Side-chain changes in a minibinder against 6-carboxy-5,6,7,8-tetrahydropterin synthase

The target was 6-carboxy-5,6,7,8-tetrahydropterin synthase.

Target sequence: MRARVTRCFSFEAAHHLPWHPGRCRRLHGHHYRLEVTVEGPLGDHGVVMDFDDLSTVVEREVVEPWDHQLLNDLIENPTAELLAQEAWKRLEAAGLNVVGLRLWETPDSAVELTPG

Starting binder: RYERDPNGEIVELSHEMSDEEIRAKIRAAAIKYGFENPDKVVDFVRQFMKRNPDASDFVVEFYPGSFYIEPV

All structures and binding outcomes here came from computation, and none was measured.

The first mutant had aspartate in place of Glu70, a residue of the binder's third strand that formed a salt bridge with target Arg26. Computed binding was about the same, so the starting design remained the incumbent. Aspartate kept the bridge, suggesting that a shorter acid could still reach.

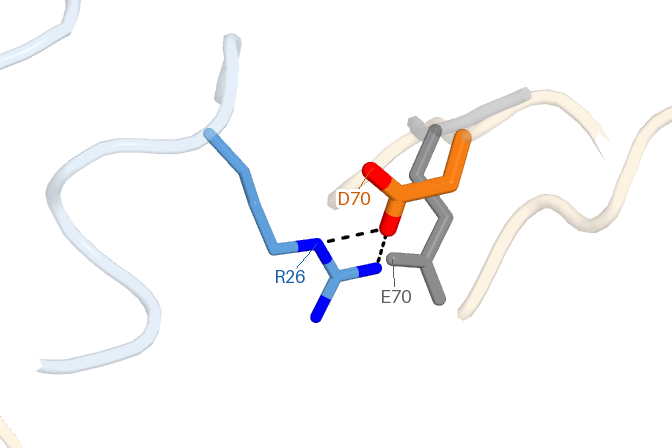
Binder Glu70 (gray) and its replacement aspartate (orange), with target Arg26 (blue). Here and below, any dashes link polar atoms that lie close in one sampled model; some don't hold up in repeat predictions, and the text doesn't count them.

Tyrosine went in place of binder Phe67, on the same strand, which lay against target Gly29 and shared a backbone hydrogen bond with it. The predicted effect was neutral. Tyrosine made the same contacts, and its hydroxyl apparently added nothing useful.

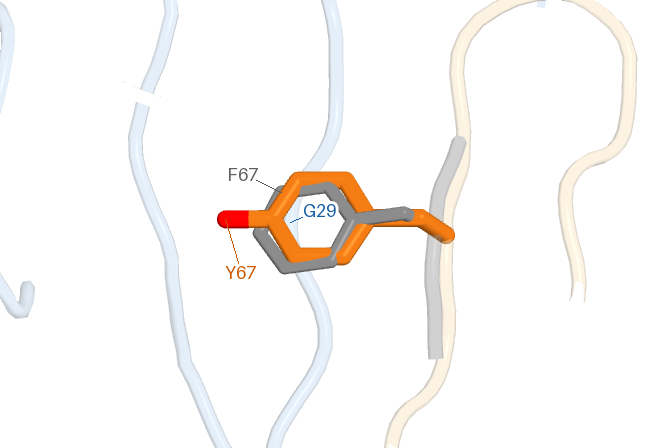
Tyrosine in place of binder Phe67, beside target Gly29.

Tryptophan was then tried in place of binder Phe67, again opposite target Gly29. Computed binding went up sharply, and this mutant became the incumbent. Trp67 preserved the backbone bond while contacting target Ala14, Leu27, His28 and Gly29. The larger indole probably filled space that a single ring left empty.

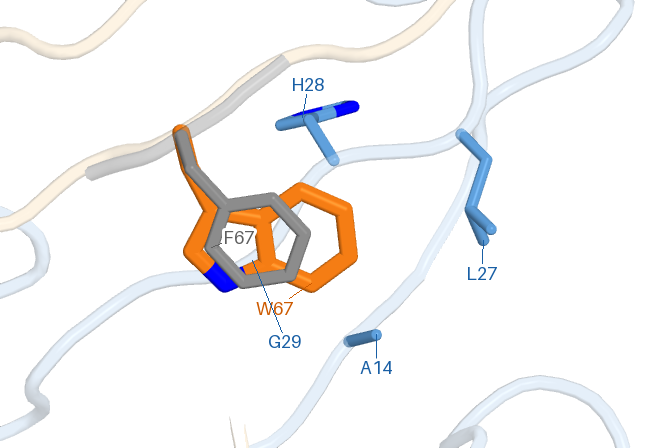
Tryptophan in place of binder Phe67, with target Ala14, Leu27, His28 and Gly29.

Next came glycine in place of binder Tyr68, a third-strand residue resting on target Arg23 and His28. This was a poorer predicted binder than the incumbent. Glycine only grazed target Leu27 and His28, and new contacts from binder Arg1 and Tyr2 to target Glu105 and Cys24, respectively, did not compensate. Losing the ring likely cost packing, and glycine may also have loosened the strand.

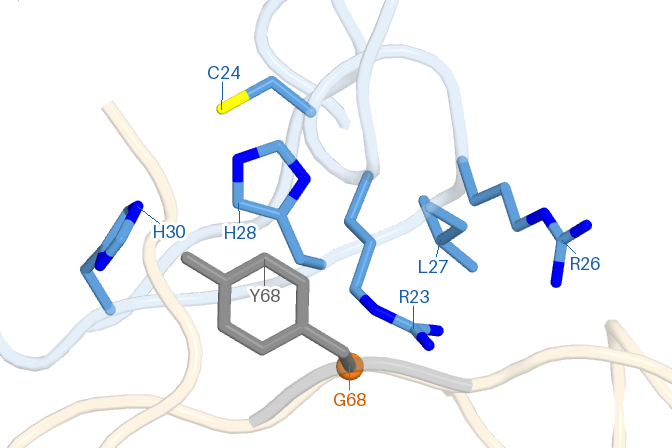
Glycine in place of binder Tyr68, with target residues including Arg23, Leu27 and His28.

In the binder's second helix, methionine went in place of Phe44, which touched target Ala13, Ala14, His68 and Gln69. The change was predicted to destabilize the complex greatly. Methionine retained only Ala13 and His68 of those partners, and the salt bridge from binder Glu61 to target Arg26 disappeared. A flexible chain seemed a poor substitute for a broad, flat ring.

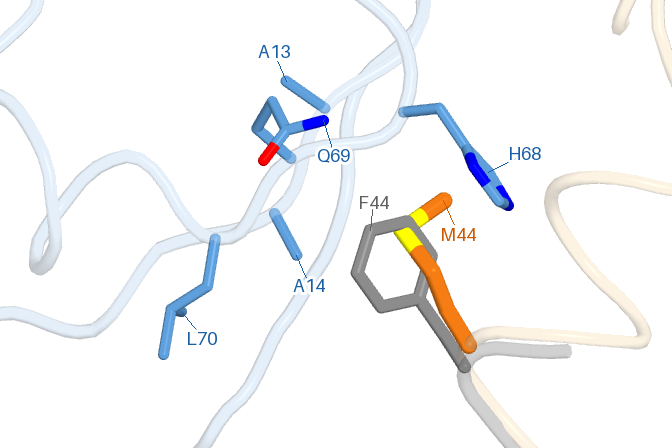
Methionine in place of binder Phe44, with target Ala13, Ala14, His68, Gln69 and Leu70.

On the same helix, valine was put in place of binder Lys40, which contacted target His68 and made a salt bridge with target Asp67. The predicted effect was positive, and Val40 joined Trp67 in the incumbent. Valine gave up the bridge and sat against target Glu12 and His68, while binder Phe44 traded target Ala13 for Leu70. Compact nonpolar packing may have been worth more here than the charge pair.

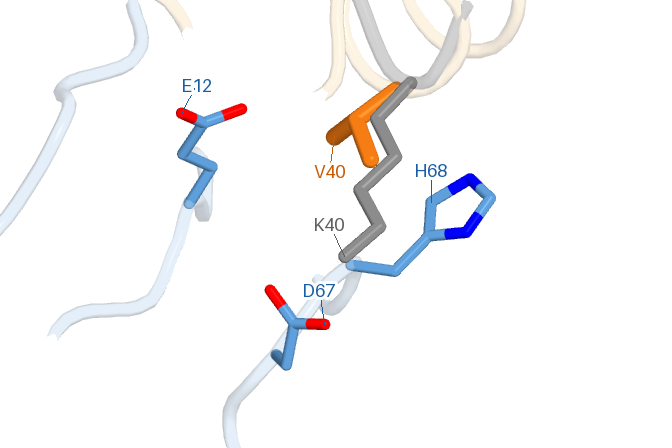
Valine in place of binder Lys40, with target Glu12, Asp67 and His68.

Another mutant carried asparagine in place of binder Tyr63, a second-strand residue that leaned on target Arg23 and hydrogen-bonded to it. It came out level with the incumbent and was not kept. Asparagine hardly reached Arg23, and binder Glu61 lost its bridge to target Arg26, so these interactions probably contributed little.

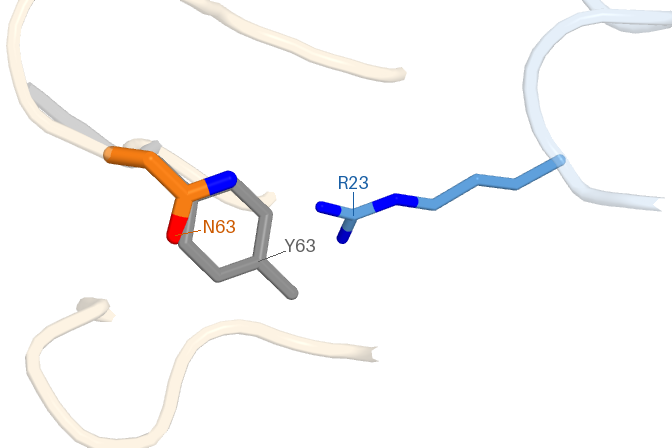
Asparagine in place of binder Tyr63, near target Arg23.

Tyrosine was tried in place of Phe48, which met target Leu27 from the binder's second helix. Computed binding scarcely moved. The contact with Leu27 persisted, presumably because it depended on the ring that both residues share.

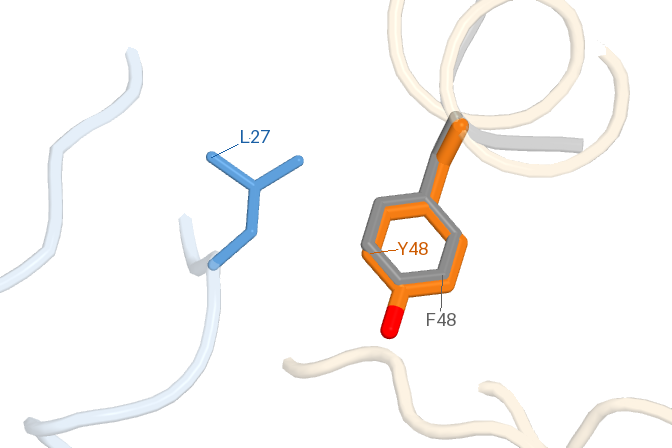
Tyrosine in place of binder Phe48, beside target Leu27.

Leucine then went in place of binder Phe44, whose target partners were now Ala14, His68, Gln69 and Leu70. The mutant was far inferior by the score. Leucine reached only target Ala13 and His68, as methionine had. Together, the two results suggested that hydrophobicity alone was insufficient and that this patch needed the size and shape of the aromatic ring.

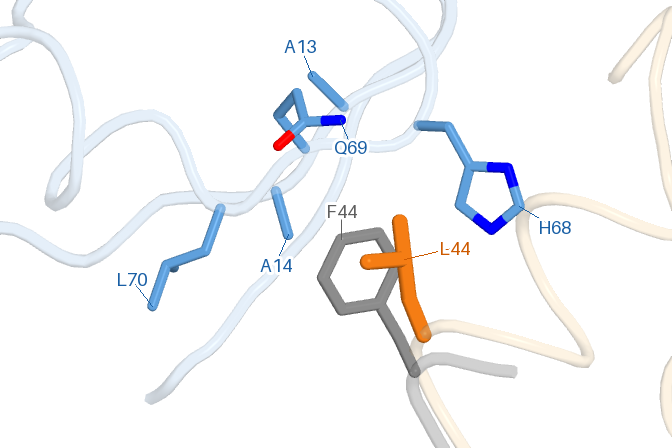
Leucine in place of binder Phe44, with target Ala13, Ala14, His68, Gln69 and Leu70.

In a binder loop, lysine was put in place of Glu36, which touched target His31 and made a backbone hydrogen bond to target Glu12. The charge reversal had no appreciable predicted effect. Both contacts survived, as might be expected if neither relied on the side chain's charge.

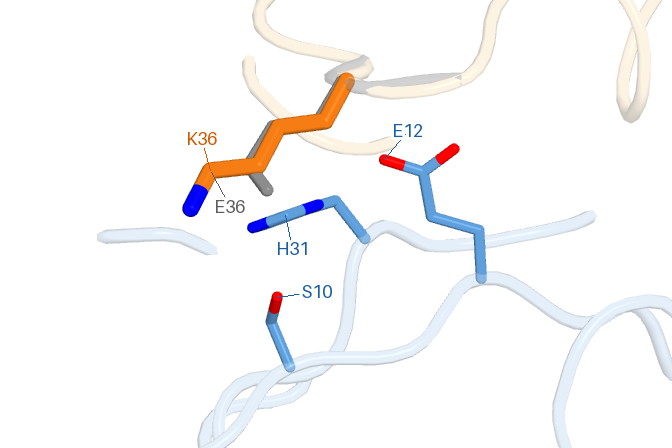
Lysine in place of binder Glu36, with target Ser10, Glu12 and His31.

Threonine in place of binder Glu36 altered the same neighbor of target Glu12 and His31. By the score, this mutant roughly tied with the incumbent. Threonine kept both contacts and added a hydrogen bond to Glu12, which perhaps only replaced bonds those groups would otherwise make with water.

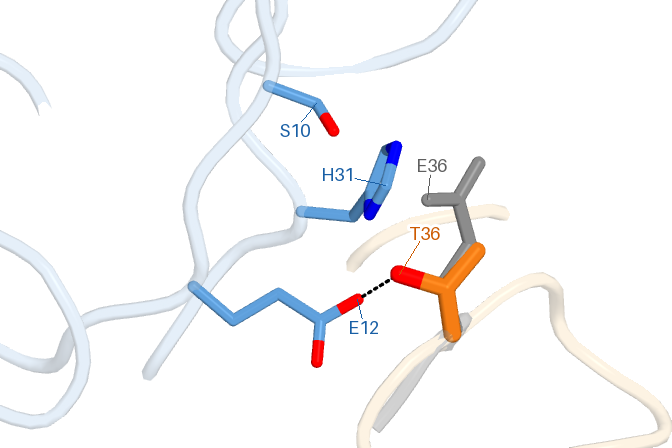
Threonine in place of binder Glu36, with target Ser10, Glu12 and His31.

Glutamine was tried in place of binder Tyr63, the packing and hydrogen-bonding partner of target Arg23. Predicted stability of the complex was essentially unchanged. Glutamine offered the hydrogen bond without the packing, and the bridge between binder Glu61 and target Arg26 was lost. As with asparagine, the ring appeared dispensable.

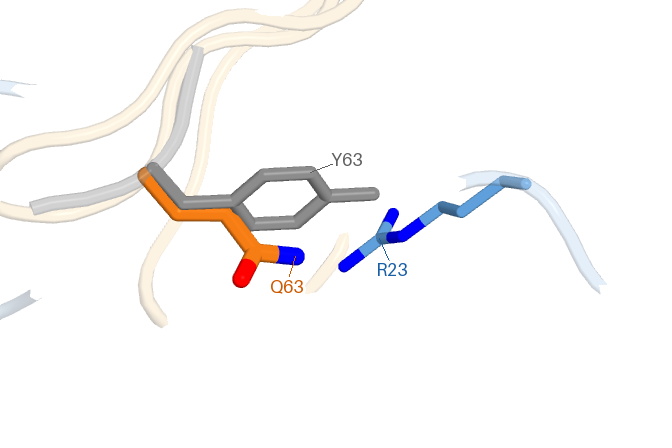
Glutamine in place of binder Tyr63, near target Arg23.

The next change put asparagine in place of Phe35, a binder loop residue nestled against target Glu12, His30 and His31. Computed binding went down steeply. Asparagine merely brushed Glu12 and His31, and binder Asn37 lost its backbone hydrogen bond to target Glu12. The ring probably both covered this surface and held the loop in position.

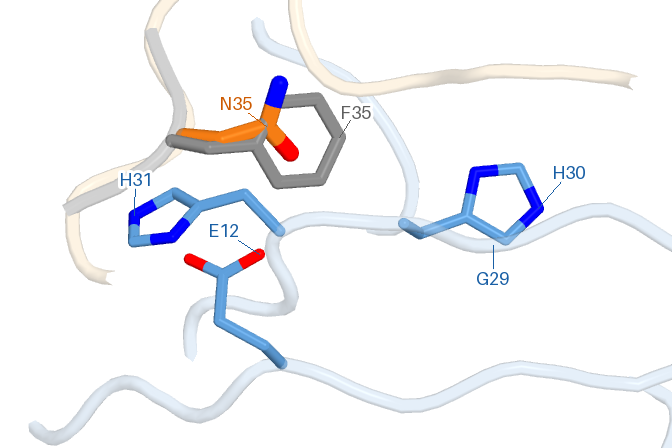
Asparagine in place of binder Phe35, with target Glu12, Gly29, His30 and His31.

Asparagine also went in place of binder Trp67, which spanned target Ala14, Leu27, His28 and Gly29. The predicted effect was strongly negative. The mutant could not be placed reliably on the target, so there were no trustworthy contacts to explain the result, although loss of the indole's packing was a plausible cause.

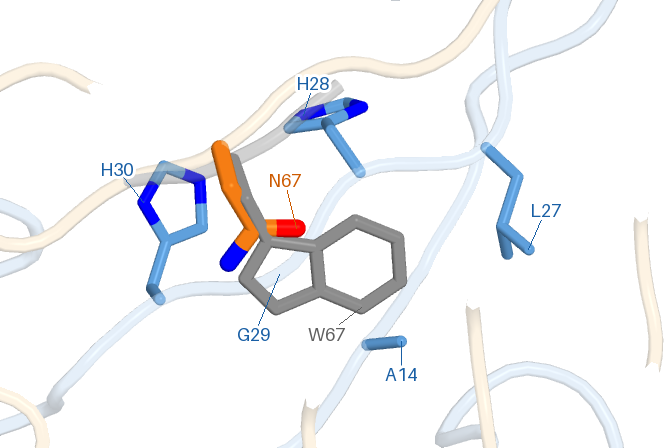
Asparagine in place of binder Trp67, with target Ala14 and Leu27 through His30.

Tyrosine was put in place of binder Glu70, which lay along target Arg26 and paired with its charge. The result was neither a better nor a poorer predicted binder. Tyrosine stayed against Arg26, but the salt bridges from binder positions 70 and 61 were both gone, implying that charge pairing there mattered little.

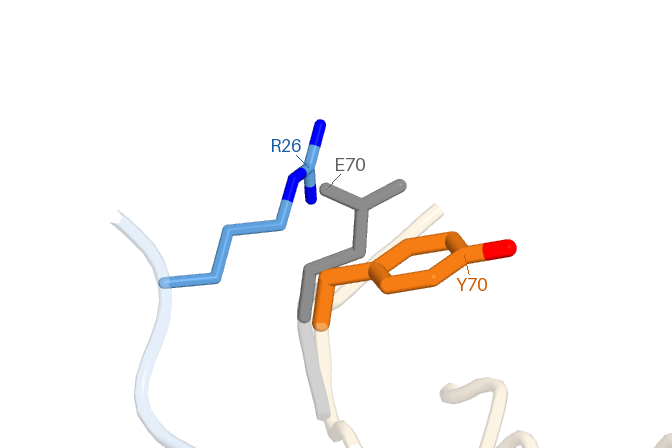
Tyrosine in place of binder Glu70, beside target Arg26.

Serine was tried in place of binder Trp67, with its backbone bond to target Gly29 and its packing across target Ala14 and Leu27 through Gly29. This mutant was a much poorer predicted binder. Serine kept only the backbone bond. Binder Asp43 and Phe44 also stopped packing against target His68, while binder Phe35 picked up target Gly29 and binder Phe44 picked up target Ala13. Strand pairing apparently could not make up for the missing bulk.

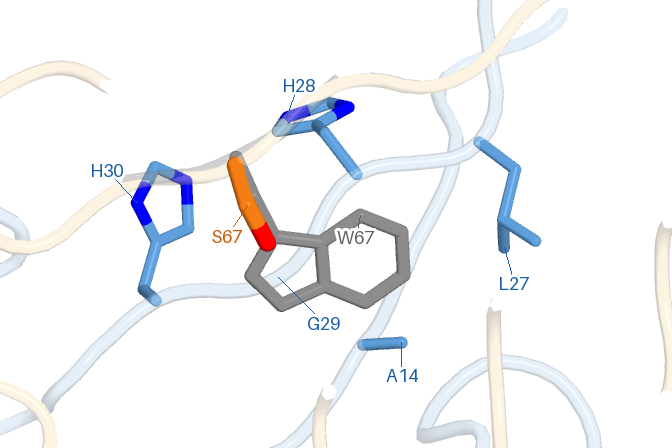
Serine in place of binder Trp67, with target Ala14 and Leu27 through His30.

The best design overall therefore had tryptophan in place of Phe67 and valine in place of Lys40. It was far superior to the start by the score, and its interface was predicted with confidence.

Final binder: RYERDPNGEIVELSHEMSDEEIRAKIRAAAIKYGFENPDVVVDFVRQFMKRNPDASDFVVEFYPGSWYIEPV

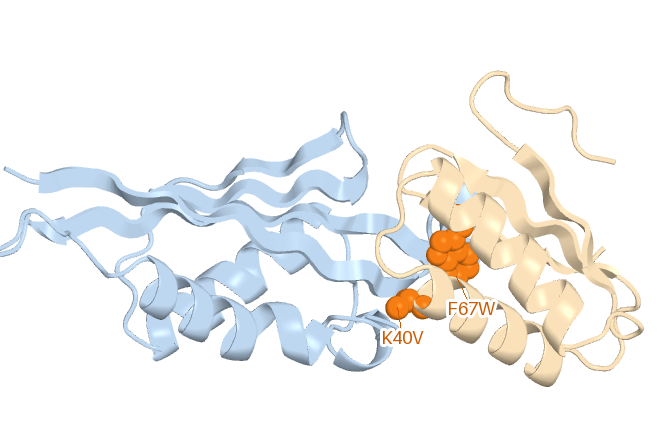
The final complex, with the target pale blue, the binder pale orange and binder Val40 and Trp67 as orange spheres.

For this target, the predictions favored a binder whose backbone paired with target His31, Gly29 and Leu27 through binder positions 65, 67 and 69, supported by aromatic side chains. On the binder, they preferred tryptophan at 67, phenylalanine at 35 and 44, tyrosine over glycine at 68, and valine over lysine at 40. Binder positions 36, 48, 63 and 70 tolerated the changes tried, and neither an extra hydrogen bond to target Glu12 nor salt bridges to target Arg26 seemed to count for much. The changes to avoid, by these predictions, were small polar residues at binder positions 35 and 67, methionine or leucine at 44, and glycine at 68.